The target is the tail fiber assembly protein, and the binder is a 77-residue minibinder.

Target sequence: MKQIYKYDNEMNYVPYGNMIINDGDNIPEGYTDIPPVNPDGSGMYKPVFDKDKSVWRETATQEYIDSLQPPPPEPSELDILSEKVADIYYMIAIGG

Starting binder sequence: DHVYLSRRELRRILRDLDKGMANMMVRYSKDGKMKIANMLAYIDGNDLYLFHAGHIFRVKSPDSILDAIKDAIAKVN

A model of the two together, with the target as the first chain:
Amino acid sequence: MKQIYKYDNEMNYVPYGNMIINDGDNIPEGYTDIPPVNPDGSGMYKPVFDKDKSVWRETATQEYIDSLQPPPPEPSELDILSEKVADIYYMIAIGG
Amino acid sequence: DHVYLSRRELRRILRDLDKGMANMMVRYSKDGKMKIANMLAYIDGNDLYLFHAGHIFRVKSPDSILDAIKDAIAKVN
């Protein structure tokens, strides 16, 4: 199995549009199996796909990247609560 | 380093996993810079599969989905 990545008619990456296919399956139109990642493994901020060369290009400006600054961390209680809820649900879903 | 994943997003991920698979965009900081990870999660039997950066991470009977996500991000960096 492998992940494939969606792009739109303007060749922009479409987040949340990714799906899984079997390794031998044909890749549907509008998808690529090339991950939109930088050499360090992190995701590109604003990927644009080059269909001719089968590569993603980072088009994010520094201004765009700066606009993505994380909000101040909320108190750790939110992280703890979310983690506990996810653990309980996951255990129920798999019978663990 | 820090992974930002809210309670609402975790709940959404779990709902999507119940339907078959969950796409996610996970924000994290590394070296003082905001970064992102585009991931996909899938459950087969008791195992969680995380797809990240062209890699597959199989987590057998995971204790925490959040911890599995954090580990998958760390293993690529």

Every structure and every outcome below was computed, the effects being read from modelled interface scores; nothing was measured in an experiment.

## Variant 1: N23H

The single edit N23H replaced Asn23, on the binder's second strand, with His. Predicted binding was weaker than for the starting design, so the starting design stayed the current lead. Asn23's side chain had hydrogen-bonded to the backbone of the target's Tyr16 and Asn18 while resting against both residues. The model gave no trustworthy placement for His23, so its contacts are unknown. One possible reason for the drop is that a bulky ring replaced a small, neutral amide at a spot where the amide already fit.

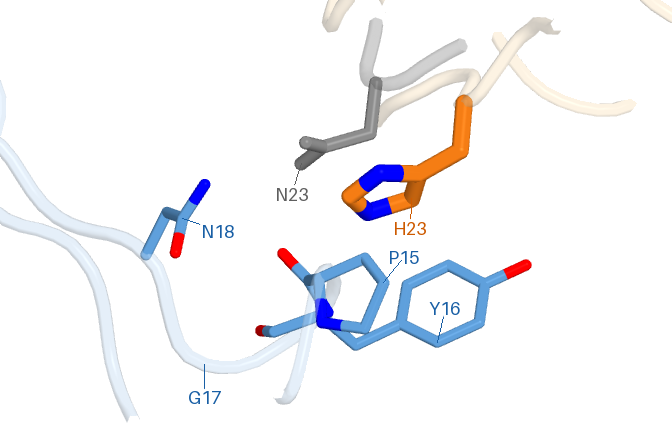
Close-up of N23H beside the target's Pro15, Tyr16, Gly17 and Asn18, with the old side chain in gray, the new one in orange and the target residues in blue. Here and below, any dashes link polar atoms that lie close in one sampled model; the text goes by what most predictions agree on, which may be fewer bonds.

## Variant 2: R7Q + M24I

This variant joined R7Q, in the first helix, with M24I, on the second strand. Together they were disfavored by the calculation, and neither was kept. Arg7 had lain against the target's Ser82 and hydrogen-bonded to it through its own backbone, while Met24 only grazed the target's Tyr16. Neither new side chain was placed reliably. Gln is shorter than Arg and has no positive charge, which may have weakened the contact near Ser82, but the two edits were not tested separately.

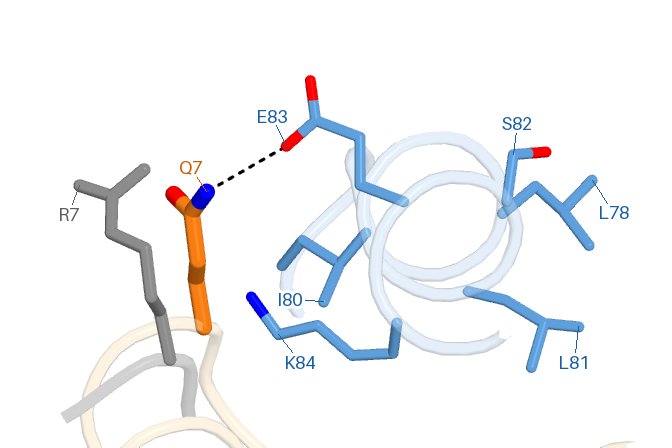
Close-up of R7Q with the target's Leu78, Ile80, Leu81, Ser82, Glu83 and Lys84.

## Variant 3: G54Y + I56K

Here G54Y, in a loop, was paired with I56K, on the fifth strand. Computed binding went up, and both edits were carried into a new current lead. Gly54 had come only lightly near the target's Tyr5 and Pro35; Tyr54 settled against Pro35. Ile56 had brushed the target's Met1, and Lys56 made no lasting contact. The binder also shifted: Asp44 and Tyr49 now met the target's Met1, and Ala53 gained a hydrogen bond from its backbone to the target's Tyr5. In exchange, Met21 lost the target's Met19, and Met34 lost its Pro70.

A likely contributor is the broad aromatic surface that Tyr offers to a proline, where Gly has no side chain at all. The shift and the paired edit prevent a firm assignment of credit.

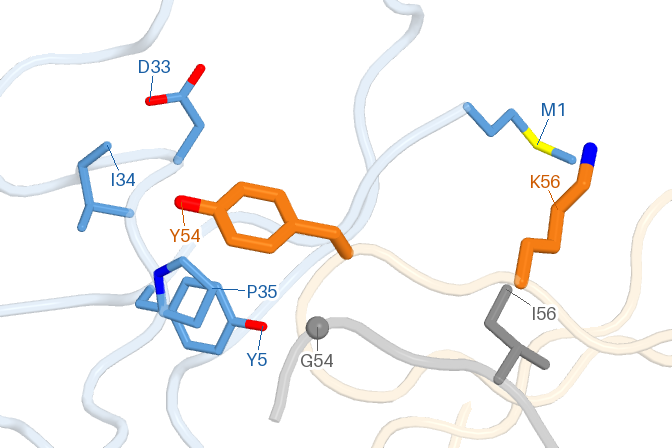
Close-up of G54Y and I56K with the target's Met1, Tyr5, Asp33, Ile34 and Pro35.

## Variant 4: Y4R + N23D

Y4R, on the first strand, came together with N23D, on the second. The pair was predicted to impair binding severely, and the current lead was unchanged. Tyr4 had touched the target's Pro72 and Pro73 only lightly. Asn23 was still holding the backbone of the target's Tyr16 and Asn18 by side-chain hydrogen bonds. The new side chains could not be placed with confidence. Asp is close to Asn in size but carries a negative charge, so the loss of a neutral amide may have mattered; how much Y4R added cannot be told.

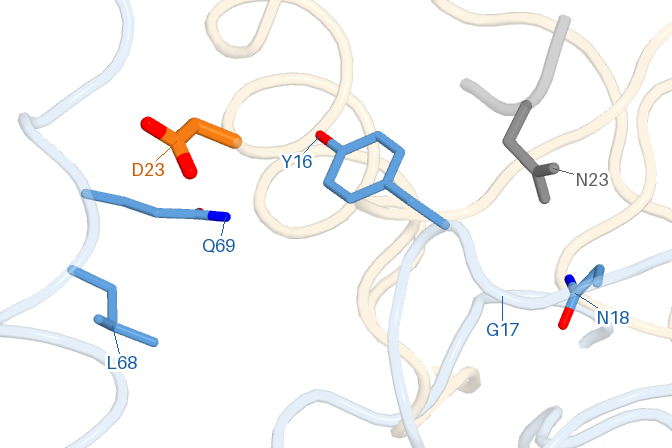
Close-up of N23D, laid onto the earlier design's pose, with the target's Tyr16, Gly17, Asn18, Leu68 and Gln69.

## Variant 5: F51I + N77D

This variant combined F51I, on the fourth strand, with N77D, in the loop at the binder's end. Predicted binding was much weaker, and both edits were dropped. Phe51 had been pressed against the target's Met1, Gln3 and Ile20, whereas Asn77 merely skimmed Asp40 and Gly41. No dependable placement emerged for Ile51 or Asp77. Ile is greasy too, but it is smaller than Phe and lacks the flat ring, so it may have covered less of this patch. N77D also put a negative charge near the target's Asp40, and the blame cannot be divided.

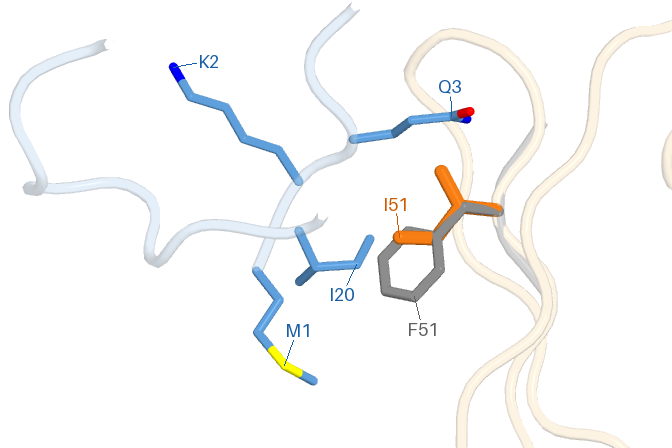
Close-up of F51I, laid onto the earlier design's pose, with the target's Met1, Lys2, Gln3 and Ile20.

## Variant 6: S6Y + V76M

S6Y, in a loop, and V76M, in the second helix, were introduced together. Computed binding went down by a large margin, so the current lead stood. Ser6 had no lasting contact with the target, and Val76 sat against the target's Gly41. Neither replacement was positioned reliably. Both were larger than the residues they replaced, but the contacts alone do not explain so large a drop or show which edit caused it.

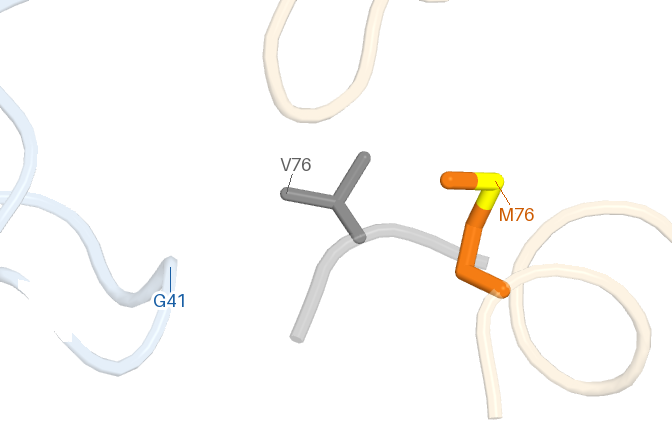
Close-up of V76M, laid onto the earlier design's pose, with the target's Gly41.

## Variant 7: M21Y + N46D

M21Y and N46D both fell in binder loops. The calculation favored the pair, and the two edits joined G54Y + I56K in a new current lead. Met21 had only grazed the target's Asn18 and Met19; Tyr21 lay firmly against Met19 and Ile20. Residue 46 had no lasting contact before or after the edit.

The binder moved again. Met34 gained contacts with the target's Gln69 and Pro70, while Ile36 lost its packing on Gly43, and Asp44 and Tyr49 came away from Met1. The larger surface of Tyr21 on two greasy target residues is a plausible source of the gain, though N46D was never tried alone.

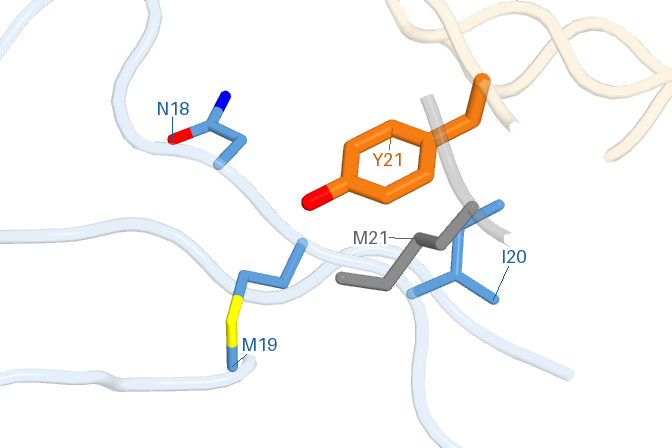
Close-up of M21Y with the target's Asn18, Met19 and Ile20.

## Variant 8: N23H

The edit N23H was tried again, this time on the improved lead. Predicted binding was far weaker, a larger fall than the same edit had shown on the starting design, and Asn23 was kept. As before, Asn23 had hydrogen-bonded through its side chain to the backbone of the target's Tyr16 and Asn18. His23 again had no dependable placement. With only one edit involved, the loss can be tied to position 23, and the swap of a compact amide for a larger ring remains a reasonable suspect.

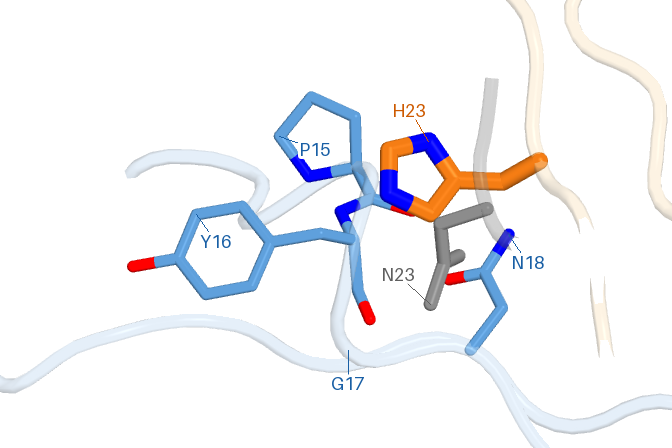
Close-up of N23H in the newer lead with the target's Pro15, Tyr16, Gly17 and Asn18.

## Variant 9: Y21F + Y42F

Two tyrosines lost their hydroxyl groups here: Y21F, in the loop before the second strand, and Y42F, on the third strand. Predicted binding was reduced, and both tyrosines stayed. Phe42 kept the contacts of Tyr42, resting on the target's Met1 and Ile20. Phe21 did not match Tyr21: it lost Met19 and Ile20 and only skimmed Asn18. The contact change therefore points toward position 21, where the hydroxyl may have helped hold the ring in place, but a cost from Y42F cannot be excluded.

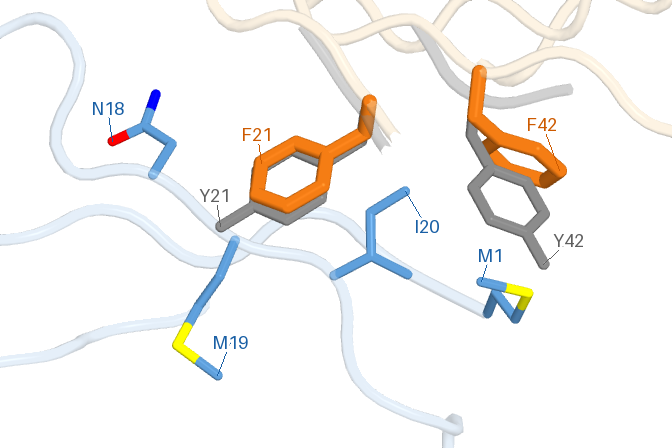
Close-up of Y42F and Y21F with the target's Met1, Asn18, Met19 and Ile20.

## Variant 10: R27P + D63K

R27P, on the second strand, was joined by D63K, in a loop. The combination was strongly disfavored by the calculation, and the current lead carried on. Arg27 had made no lasting contact, yet Pro27 lay against the target's Val85 and Tyr89. Asp63 had lightly touched Asp87 and Met91, and Lys63 touched nothing for long. The binder shifted, and its Glu9 gained a hydrogen bond to the target's Tyr16. New contacts did not mean better predicted binding. Proline is rigid and fits poorly in most strands, which may be part of the cost.

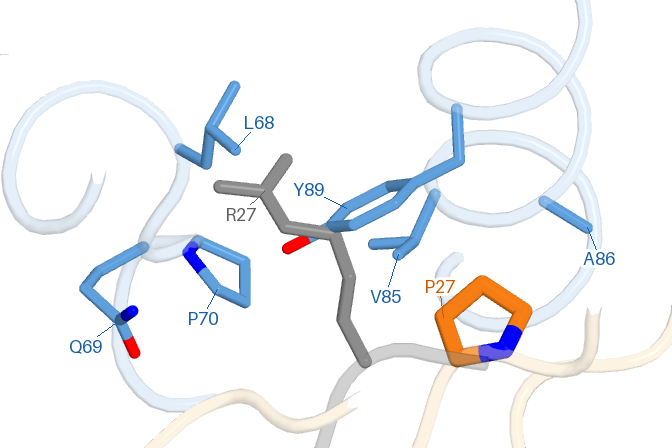
Close-up of R27P with the target's Leu68, Gln69, Pro70, Val85, Ala86 and Tyr89.

## Variant 11: L14R

L14R changed one residue of the first helix. Predicted binding was essentially unchanged, so the edit was not adopted. Leu14 had rested on the target's Tyr90, and Arg14 made no lasting contact. Elsewhere, Asn77 gained a side-chain hydrogen bond to the backbone of the target's Asp40, which may have offset the loss. The near tie suggests that the contact between Leu14 and Tyr90 contributed little to the prediction.

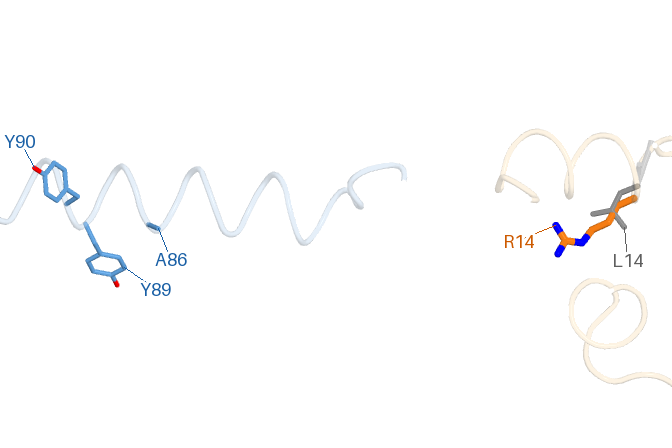
Close-up of L14R with the target's Ala86, Tyr89 and Tyr90.

## Variant 12: N38I

On the third strand, N38I replaced a polar side chain with a greasy one. The edit was predicted to improve binding and was carried forward, giving a new current lead. Asn38 had hydrogen-bonded to the target's Tyr13 and lain against it. Ile38 gave up that bond but kept the packing on Tyr13 and added Gly43. Phe51 also lost a hydrogen bond from its backbone to the target's Gln3. Since this was a lone edit, the gain belongs to it; the likely reason is that nonpolar Ile suits the face of an aromatic ring better than Asn does.

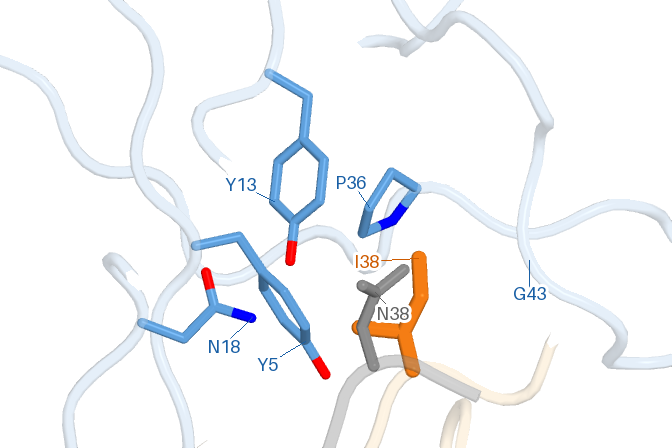
Close-up of N38I with the target's Tyr5, Tyr13, Asn18, Pro36 and Gly43.

## Variant 13: L14I + A53H

L14I, in the first helix, was paired with A53H, in the loop beside Tyr54. Predicted binding fell sharply, and neither edit was kept. On paper the contacts looked richer. Ile14 reached the target's Tyr90, which Leu14 no longer held in this lead. His53 kept Ala53's packing on Val37 and Gly41 and added a side-chain hydrogen bond to the backbone of Gly41. The one listed loss was Val76's contact with Gly41. That seems too small to explain the result, though crowding by the larger His is possible.

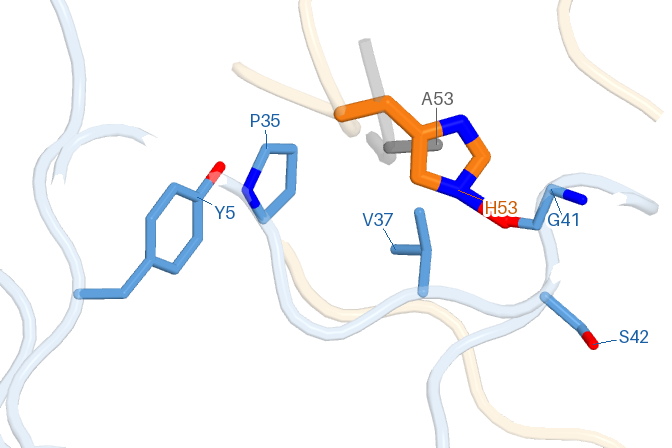
Close-up of A53H with the target's Tyr5, Pro35, Val37, Gly41 and Ser42.

## Variant 14: N23H + M34P

N23H appeared once more, now with M34P on the third strand. Computed binding went down, and the current lead was retained. This time His23 was placed clearly, and it kept both the side-chain hydrogen bonds to the backbone of the target's Tyr16 and Asn18 and the packing there. Pro34 likewise kept the hydrogen bond from the binder's backbone to Tyr45. What disappeared was Met25's contact with the target's Pro15 and Tyr16. A slight displacement of the second strand by the larger His is one possibility, but M34P could also have contributed.

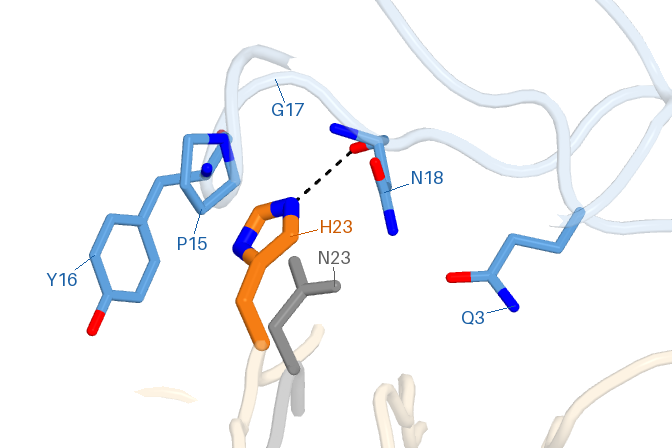
Close-up of N23H with the target's Gln3, Pro15, Tyr16, Gly17 and Asn18.

## Variant 15: Y21M + L48I

Y21M restored the starting residue at position 21, and L48I altered the fourth strand. The pair was predicted to impair binding heavily, and both edits were rejected. Tyr21 had been resting on the target's Met19 and Ile20, while Leu48 had no lasting contact. The model could not place either new side chain reliably. Losing the aromatic ring next to Met19 and Ile20 may explain part of the fall, but L48I could have had its own effect within the binder.

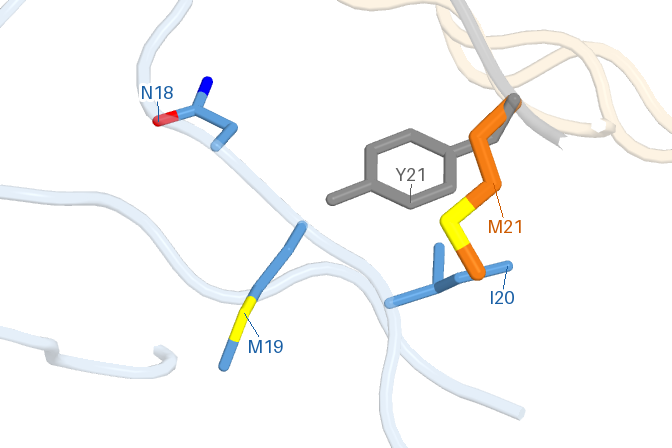
Close-up of Y21M, laid onto the earlier design's pose, with the target's Asn18, Met19 and Ile20.

## Variant 16: Y4V + A53I

Y4V, on the first strand, was combined with A53I, in the loop next to Tyr54. Predicted binding was much reduced, leaving the current lead in place. Tyr4 had made only light contact with the target's Pro72 and Pro73; Ala53 had nestled against Val37 and Gly41. Neither replacement had a dependable position. Ile is considerably larger than Ala, so a lack of room at position 53 is plausible, but the loss of Tyr4 may also have played a part.

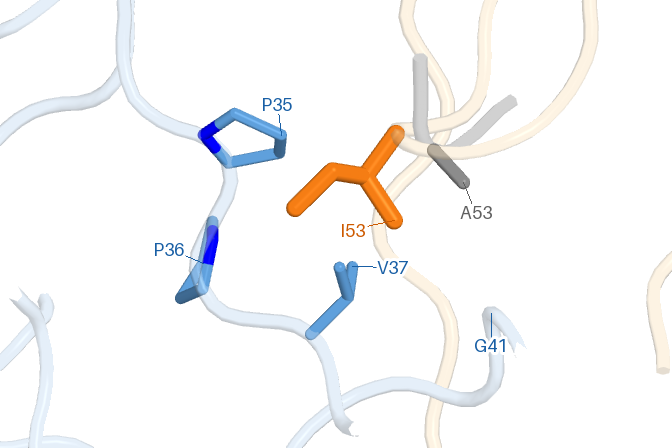
Close-up of A53I, laid onto the earlier design's pose, with the target's Pro35, Pro36, Val37 and Gly41.

## Variant 17: R7A + M25I

R7A shortened a first-helix side chain, and M25I changed the second strand. The calculation disfavored the pair by a wide margin, so Arg7 and Met25 remained. In this lead Arg7 only brushed the target's Leu78, whereas Met25 lay against Pro15 and Tyr16. No reliable contacts could be read for either new residue. Met is longer and more flexible than Ile, which may let it follow the surface of Pro15 and Tyr16 better, but the two edits were not separated.

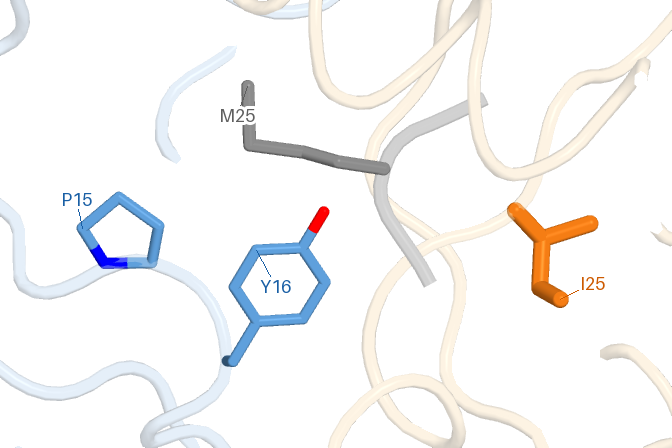
Close-up of M25I, laid onto the earlier design's pose, with the target's Pro15 and Tyr16.

## Variant 18: Y21R + D46E

Both loop positions from the seventh variant changed again, as Y21R and D46E. Predicted binding was far weaker, and Tyr21 and Asp46 were kept. Tyr21 had covered the target's Met19 and Ile20, while Asp46 had no lasting contact. The new side chains were not placed with confidence. A charged Arg is a poor match for greasy Met19 and Ile20, which makes Y21R the likelier cause, though D46E was not tested alone.

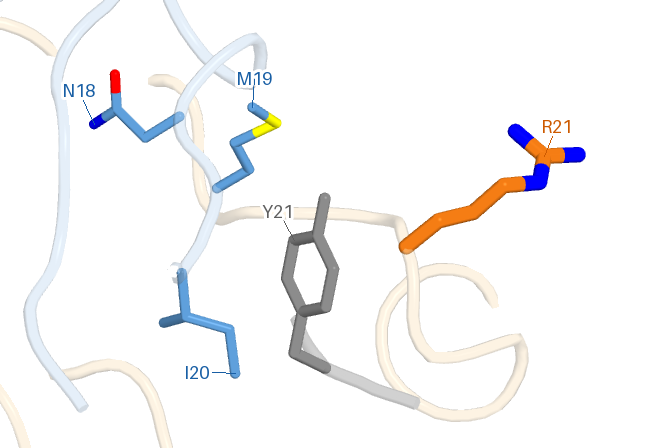
Close-up of Y21R, laid onto the earlier design's pose, with the target's Asn18, Met19 and Ile20.

## Variant 19: L14I

L14I was tested by itself on the same lead that had received L14I + A53H. Predicted binding was about the same, and Leu14 was kept. Leu14 had no lasting contact, while Ile14 lay against the target's Ala86 and Tyr90. Those added contacts brought no clear gain, perhaps because the two side chains are so alike in size and greasiness. The result also suggests that A53H, alone or through its combination with L14I, lay behind the sharp fall seen earlier.

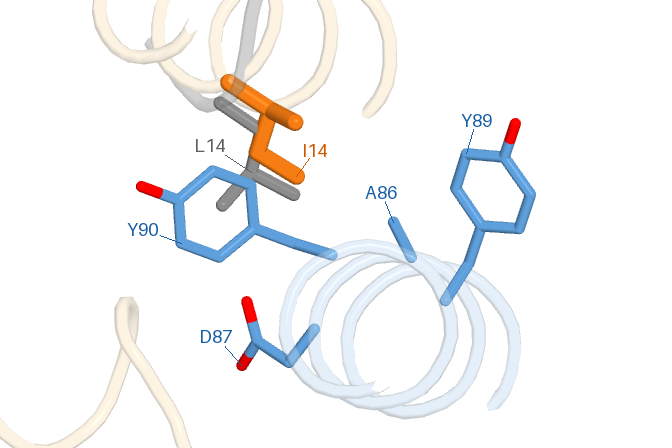
Close-up of L14I with the target's Ala86, Asp87, Tyr89 and Tyr90.

## The final design

The best design was the N38I variant, which carried G54Y + I56K + M21Y + N46D + N38I. Its predicted binding was far stronger than that of the starting design.

Final binder sequence: DHVYLSRRELRRILRDLDKGYANMMVRYSKDGKMKIAIMLAYIDGDDLYLFHAYHKFRVKSPDSILDAIKDAIAKVN

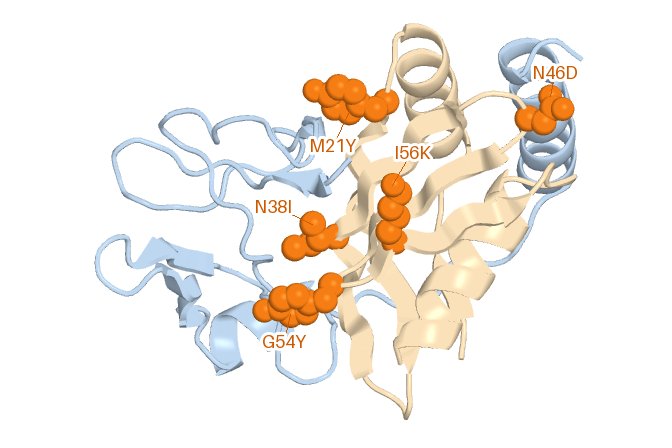
The whole final complex, with the target in pale blue, the binder in pale orange and the side chains that differ from the start shown as orange spheres.

## What this target wants from a binder

The predictions favor a broad, mostly nonpolar surface with a few well-placed polar contacts. On the target's Met1, Gln3, Met19 and Ile20, the binder's Leu40, Tyr42 and Phe51 form the greasy center, with Tyr21 at the edge. Position 21 seems to want Tyr: variants with Phe, Met or Arg there all scored worse, though each carried a second edit. Phe51 also looks worth keeping, with the same caution about F51I.

Position 23 wants Asn, whose side chain holds the backbone of the target's Tyr16 and Asn18. His was worse in both solo tests, even though a later model showed that it can make the same contacts. Asp also fared badly, in company with Y4R. Nearby, Met25 covers Pro15 and Tyr16, and the one variant that replaced it did poorly.

Position 38 prefers greasy Ile over Asn against the target's Tyr13, the clearest single gain. Tyr54 adds an aromatic surface on Pro35 and Val37, while position 53 appears to favor small Ala, since both variants with larger residues there lost heavily. Lys35 forms a salt bridge with the target's Asp40, and Ile36 pairs backbone to backbone with Gly43; neither was ever changed, so their importance is inferred from contacts alone.

Position 14 is forgiving: Arg and Ile each scored about the same as Leu. What the predictions advise against is charge over Met19 and Ile20, bulk beside Val37 and Gly41, and disturbance of Asn23. They also warn against counting contacts alone, because several variants gained some and still lost predicted binding.